# Editing a nanobody against a cupin domain protein

The target is a cupin domain-containing protein from the Terrabacteria group, possibly a single domain of it, and the binder is a nanobody (VHH).

Target sequence: MKIDFDAIPEERLEHFKDGEGCLVAKRYIDDSVTILNGYLEKGSSIGMHGHIGSTETVYVFKGVGKMICDGVEEPMTAGSVSYCPEGHTHSLVNTGDEPLYFMGVVPKVNGN

Starting design: EVQLVESGGGLVQAGGSLRLSCVASGIKSFKYGAAWYRQPPGNERDWVATIEGGETDYADSVKGRFTVSRDNAKNTLYLQMNSLEPEDTATYYCWDNRRAIWGQGTLVTVSS

The two are predicted to dock like this:
Amino acid sequence: MKIDFDAIPEERLEHFKDGEGCLVAKRYIDDSVTILNGYLEKGSSIGMHGHIGSTETVYVFKGVGKMICDGVEEPMTAGSVSYCPEGHTHSLVNTGDEPLYFMGVVPKVNGN
Amino acid sequence: EVQLVESGGGLVQAGGSLRLSCVASGIKSFKYGAAWYRQPPGNERDWVATIEGGETDYADSVKGRFTVSRDNAKNTLYLQMNSLEPEDTATYYCWDNRRAIWGQGTLVTVSS
Repeated sequence: MKIDFDAIPEERLEHFKDGEGCLVAKRYIDDSVTILNGYLEKGSSIGMHGHIGSTETVYVFKGVGKMICDGVEEPMTAGSVSYCPEGHTHSLVNTGDEPLYFMGVVPKVNGN
Repeated sequence: EVQLVESGGGLVQAGGSLRLSCVASGIKSFKYGAAWYRQPPGNERDWVATIEGGETDYADSVKGRFTVSRDNAKNTLYLQMNSLEPEDTATYYCWDNRRAIWGQGTLVTVSS
């Protein structure tokens, strides 16, 4: 099915997961998955958090940033993909001067 | 036809409290993701709070004062609003993420 993000209202998530600044996002949410389409403003981050009962894949469309994976920093630019397995932690940080545009896909694991 | 119906709005003095309810007819619409938005007079509709699974997110302007919750058995979404301020005056709308539908709105007026 195609997800119509134009029909999804925007959320302004300040200090998301105890991060800095603002995440501006639209979230599609069902029984099995959350799919987030959005951007981190300049100077912003999604704070360090873990995934229990889910995983997360982040695809960066535009901008410059980093993913901190269990304390290890990895650069993220357009085309980069980061995967957080269940039981691990990560934080997405905008390190550039422009918004960092990304999609996050958060499937539930053990789909019970 | 699925409909969302908000109630609980009204006139309240600053510092007061209100509890808004949103009842979904026909199906369990709030199971997957639900939110409250508000539209102040003459302004755009702003995000207030989201509940998904066991997690809640709030706009900074309402953190510590508002609580979103749901009762899946009653198919009802709630917004508890405490320490109300005149700036909270708006029409409040519930949003069901899976169905991509809005309620009709309930007016909250906070007098000084």

The structures and effects described here are computed predictions, scored at the interface, rather than measurements. Numbering is sequential along each chain and follows no antibody scheme.

The starting design sits on the target's N-terminal region. From the framework, Tyr37 hydrogen-bonds to the backbone of target Pro9 and Glu10, Trp102 rests on that proline, and Trp47 lies along the strand from target Glu11 to Leu13. CDR2 supplies salt bridges, while CDR1 and CDR3 meet the target from Arg27 to Asp31.

Each variant is built on and compared with the reference, the best design so far, which is initially the starting design. Edits always refer to the nanobody.

## The loops around target Glu11, Arg27 and Ile29

The first variant is Gly33Pro + Asn97Asp. Gly33 in CDR1 only grazes target Ile29, while Asn97 in CDR3 packs against it and hydrogen-bonds to the backbone of target Arg27 and Ile29. Predicted affinity is much lower, and the model cannot place the nanobody reliably. Proline restricts the backbone, and aspartate lacks asparagine's hydrogen-bond donor, so either edit could be responsible.

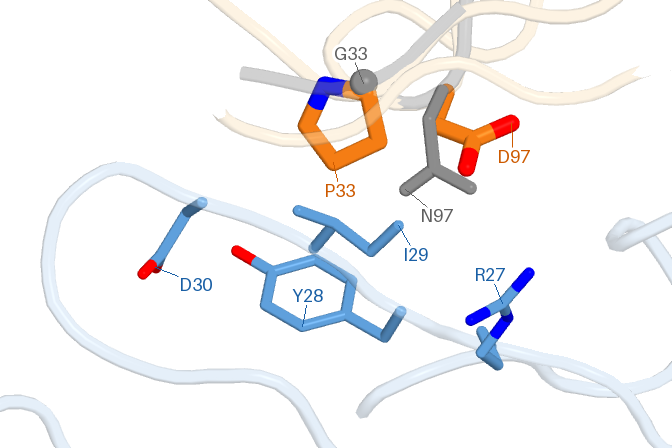
Gly33Pro + Asn97Asp laid onto the reference pose near target Arg27, Tyr28, Ile29 and Asp30, with old side chains gray, new ones orange and target residues blue. Throughout, dashed lines are the polar contacts of just the one model drawn; the text follows the consensus of the predictions, so the two can differ.

Thr50Gly removes a CDR2 side chain that hydrogen-bonds to target Glu11. Computed binding goes down sharply, with no dependable pose. Glycine has no hydroxyl to offer the carboxylate and also loosens the backbone, both plausible costs.

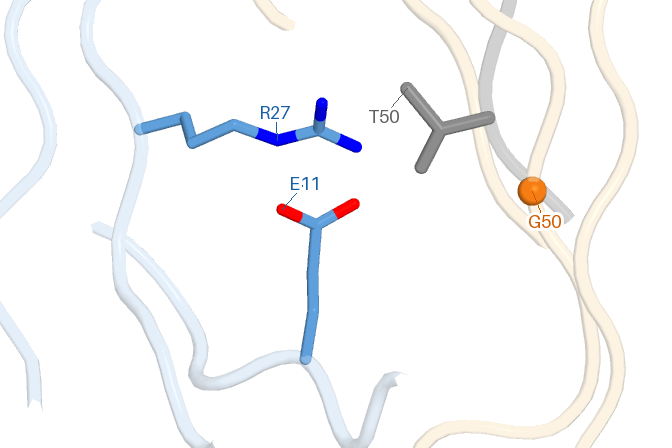
Thr50Gly with target Glu11 and Arg27.

Asp57Arg reverses the charge of a residue that packs on target Leu13 and forms a salt bridge with target Arg27. The variant is far inferior by the score, and its placement is uncertain. Putting a positive charge opposite an arginine probably turns attraction into repulsion.

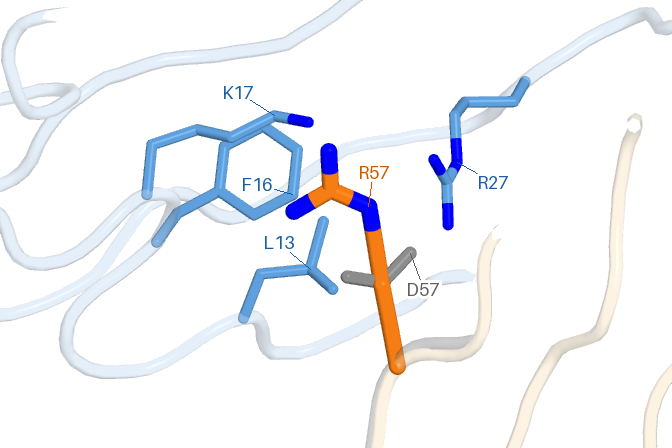
Asp57Arg laid onto the reference pose near target Leu13, Phe16, Lys17 and Arg27.

Asn97Lys changes only the asparagine that bonds to the target backbone at Arg27 and Ile29. The edit is computed to be strongly unfavorable and yields no trustworthy complex. A long, flexible amine is unlikely to reproduce the geometry of a short amide.

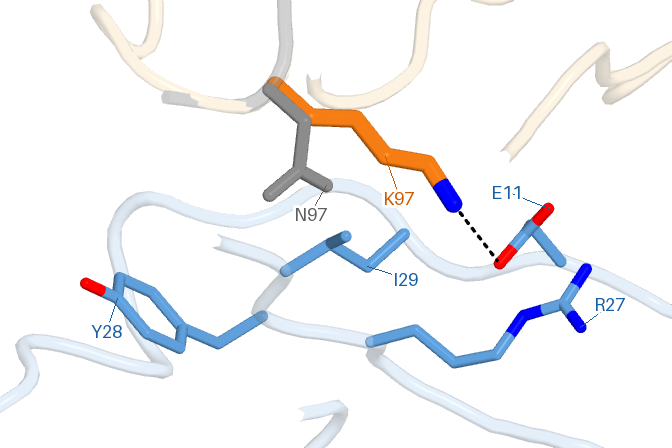
Asn97Lys with target Glu11, Arg27, Tyr28 and Ile29.

Gly33Val + Glu55Leu enlarges the glycine beside target Ile29 and replaces the glutamate paired with target Lys17. Predicted affinity is far lower, and the pose is unresolved. Leucine cannot form the salt bridge, but its effect cannot be separated from that of the valine.

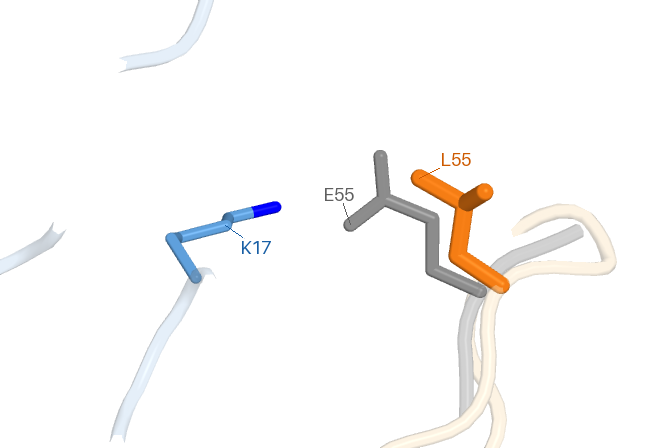
Glu55Leu with target Lys17.

Gly33Ala + Asn97Ala puts a methyl side chain at both positions next to target Ile29, giving up the amide that bonds to the target backbone. Computed binding falls steeply, again without a settled pose. Losing the amide is a reasonable explanation, although the edit at 33 may contribute.

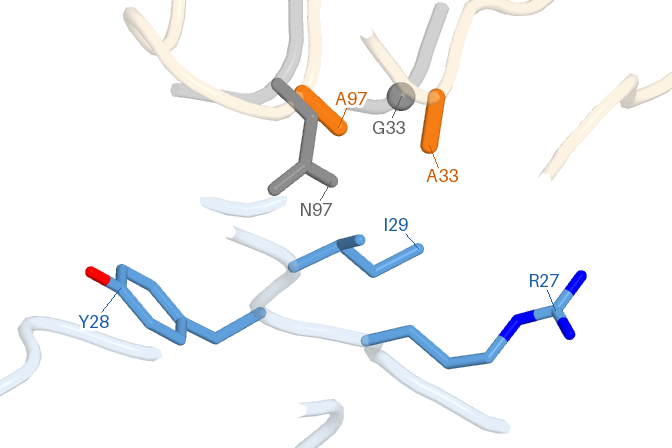
Gly33Ala + Asn97Ala with target Arg27, Tyr28 and Ile29.

Gly33Phe + Asn97Arg puts large side chains at those same positions beside target Ile29. This variant is inferior by the score, though less drastically, and a pose is obtained. Phe33 makes no lasting target contact. Arg97 packs on target Ile29 and forms a salt bridge with target Glu11, but it lacks the backbone hydrogen bonds and lies near the positive charge of target Arg27. The new bridge apparently does not make up for what the pair of edits costs.

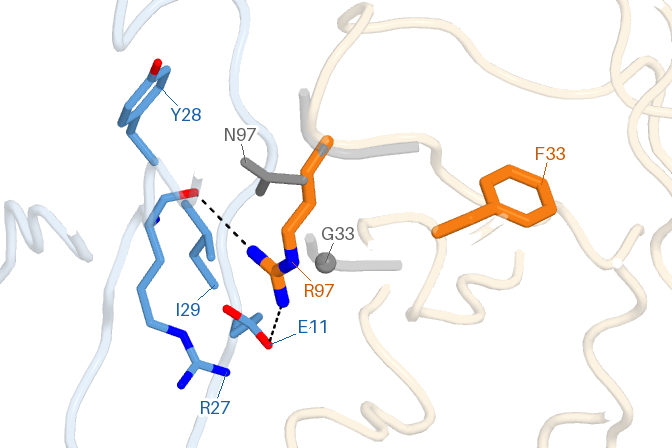
Gly33Phe + Asn97Arg with target Glu11, Arg27, Tyr28 and Ile29.

Thr50Arg + Arg98Tyr replaces the threonine bonded to target Glu11 and a CDR3 arginine that brushes target Ile29. The combination is computed to be very unfavorable, with no reliable placement. Arginine could in principle pair with the glutamate, but it may be too bulky at 50. The tyrosine's share is unknown.

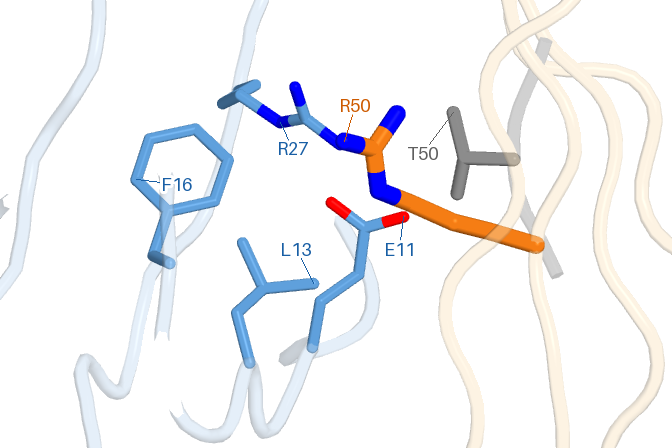
Thr50Arg with target Glu11, Leu13, Phe16 and Arg27.

## The patch at target Ile8 and Pro9

Trp95Val shrinks the CDR3 residue that lies against target Ile8 and Pro9. Predicted affinity is much lower, and the model finds no convincing pose. Valine is hydrophobic too, but it probably cannot cover the surface that the broad indole ring does.

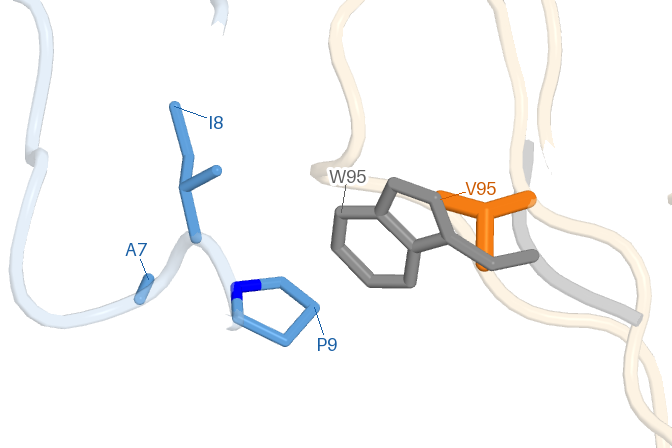
Trp95Val with target Ala7, Ile8 and Pro9.

## The neighborhood of target Ile29

Gly33Glu + Glu52Ala adds an acid where glycine skims target Ile29 and removes one from CDR2 that packs on the same residue. Computed binding goes down heavily, leaving the pose in doubt. Lost packing at 52 or a poorly accommodated charge at 33 could account for it.

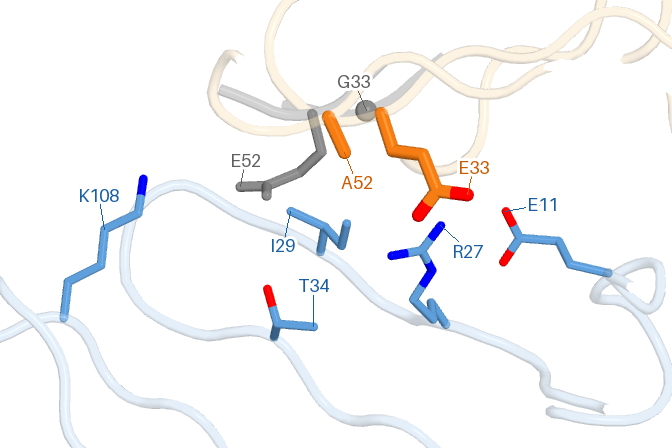
Gly33Glu + Glu52Ala with target Glu11, Arg27, Ile29, Thr34 and Lys108.

Gly33Gln alters that lightly contacting glycine alone. By the score it is far inferior, with no credible pose, so an edit at 33 can be costly by itself. Glycine may permit a backbone shape or close approach that this region needs. Simple crowding is an incomplete explanation, since the variant with the larger phenylalanine kept a pose.

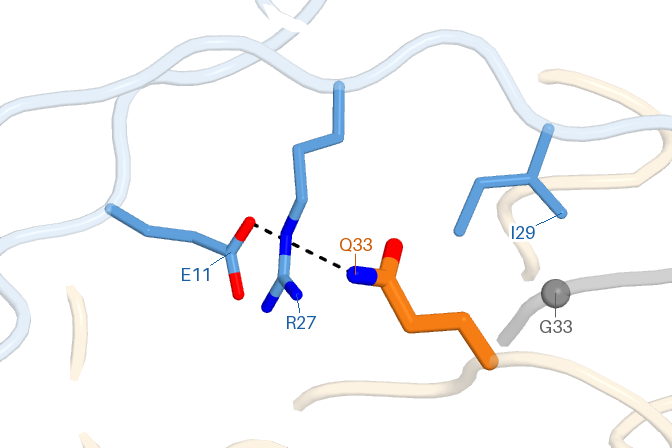
Gly33Gln with target Glu11, Arg27 and Ile29.

Asn97Glu swaps the amide bonded to the backbone of target Arg27 and Ile29 for a longer acid. Predicted affinity is lower, and the placement is unreliable. Variants with either charge at 97 have now fallen behind, which suggests that asparagine's length and hydrogen-bonding pattern are what suit this site.

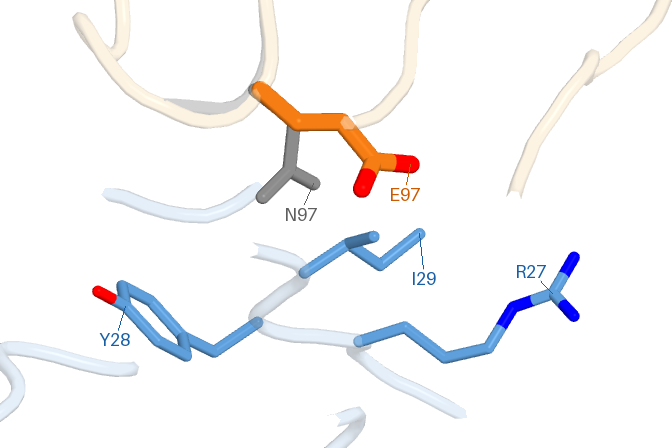
Asn97Glu laid onto the reference pose near target Arg27, Tyr28 and Ile29.

Glu52Gln neutralizes the glutamate that packs on target Ile29 while preserving its shape. The variant is superior by the score and becomes the reference. Gln52 keeps the packing and adds a hydrogen bond to target Thr34, and nanobody Trp47 gains one to target Glu11. An amide can both donate and accept hydrogen bonds, and it is probably easier than a charge to bury beside an isoleucine.

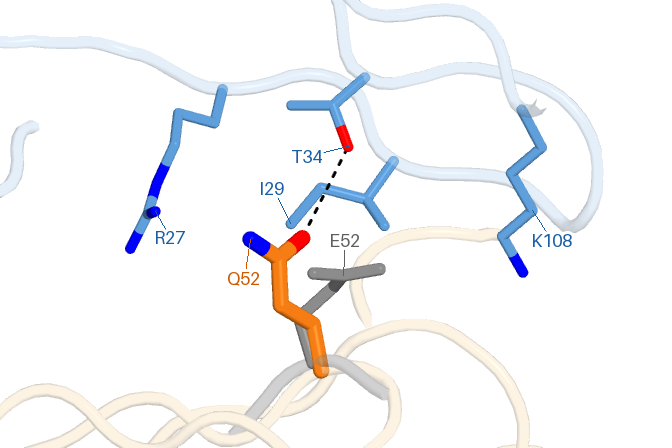
Glu52Gln with target Arg27, Ile29, Thr34 and Lys108.

## CDR2 and the strand at target Glu11 to Leu13

With Gln52 in place, Thr50Ser + Asp57Glu makes conservative changes to the partner of target Glu11 and to the acid contacting target Leu13 and Arg27. Computed binding goes down, so neither edit is kept. Ser50 retains its hydrogen bond, whereas Glu57 packs on target Leu13 and Phe16 but loses the salt bridge.

The contacts shift elsewhere too. Nanobody Tyr32 gains packing on target Ile29 and a hydrogen bond to target Asp31, and Gln52 bonds to target Arg27. Meanwhile, Trp47 and Asp60 lose their hydrogen bonds to target Glu11 and His15, respectively. The missing salt bridge is a likely cost, though neither edit is isolated.

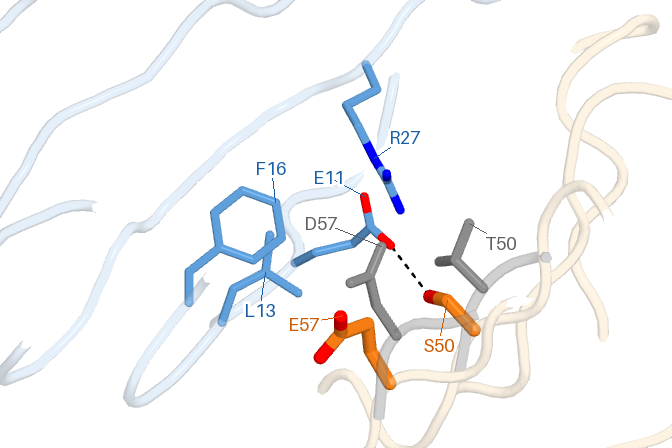
Thr50Ser + Asp57Glu with target Glu11, Leu13, Phe16 and Arg27.

## The margins of the interface

Ala34Gly removes a methyl group from a CDR1 residue with no persistent target contact. The edit is computed to be unfavorable and is dropped. Gly34 makes no such contact either, so the contacts do not explain the result. The alanine may help hold the nanobody's own shape.

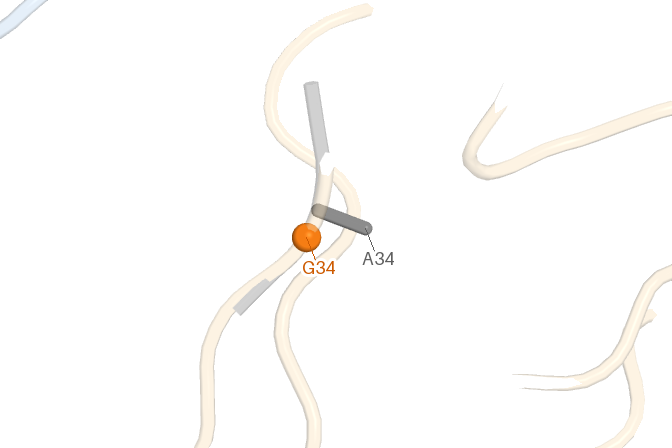
Ala34Gly, with no target residue close enough to be drawn.

Gly54Asp + Ala100Leu changes a CDR2 and a CDR3 position, neither in steady contact with the target. Predicted affinity is much higher, and both edits enter the reference. Asp54 still has no stable target contact, while Leu100 reaches target Ile8. Nearby, nanobody Arg98 now packs on target Asp30, and the hydrogen bond from Asn97 to target Ile29 becomes a backbone-to-backbone one. Nanobody Asp60 loses its bond to target His15. Leucine plausibly extends the hydrophobic patch and steadies CDR3, but the gain can be assigned only to the pair.

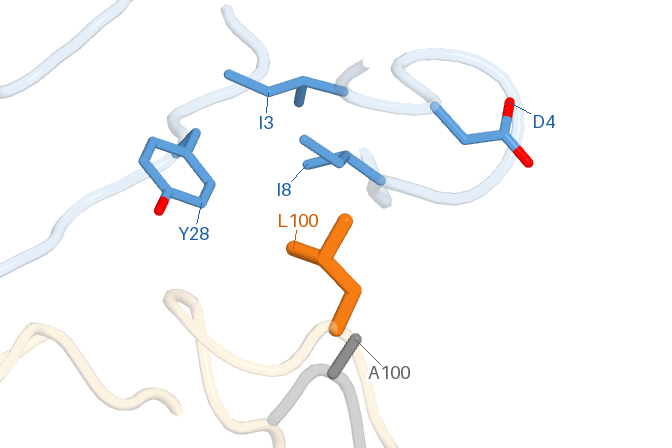
Ala100Leu with target Ile3, Asp4, Ile8 and Tyr28.

## The resulting complex

The best design overall carries Glu52Gln + Gly54Asp + Ala100Leu. It is far superior to the starting design by the score, and its interface is predicted with confidence.

Final design: EVQLVESGGGLVQAGGSLRLSCVASGIKSFKYGAAWYRQPPGNERDWVATIQGDETDYADSVKGRFTVSRDNAKNTLYLQMNSLEPEDTATYYCWDNRRLIWGQGTLVTVSS

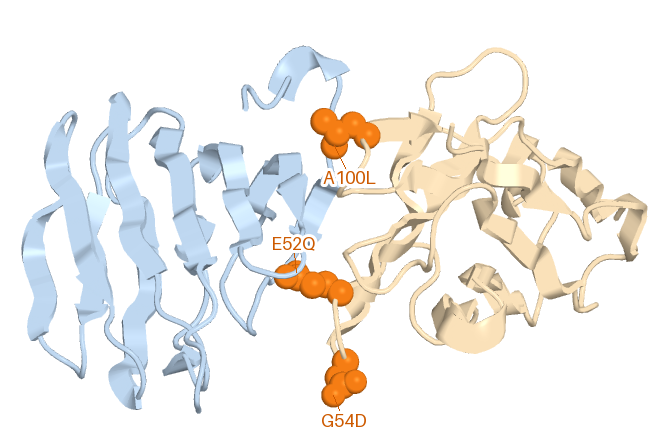
The whole final complex, with the target pale blue, the nanobody pale orange and side chains that differ from the start shown as orange spheres.

## What this target wants from a binder

The predictions favor broad hydrophobic cover over target Ile8 and Pro9. Nanobody Trp95 provides it, joined by Leu100, which arrived together with Asp54. Framework Tyr37, Trp47 and Trp102 also line this side of the interface, although they were never varied.

Around target Ile29, the preferred side chains are neutral amides: Asn97 against the target backbone and Gln52 reaching target Thr34. The other polar contacts appear to need a close fit, with a small hydroxyl at position 50 for target Glu11 and a short acid at 57 for target Arg27. Glu55 pairs with target Lys17, though its individual importance is untested.

The predictions argue against replacing Gly33, removing the methyl of Ala34, shrinking Trp95, stripping the side chain from Thr50, or putting a charge at 97 or a positive one at 57. Even a conservative edit, or one at a residue that hardly meets the target, deserves a check against the whole modelled interface.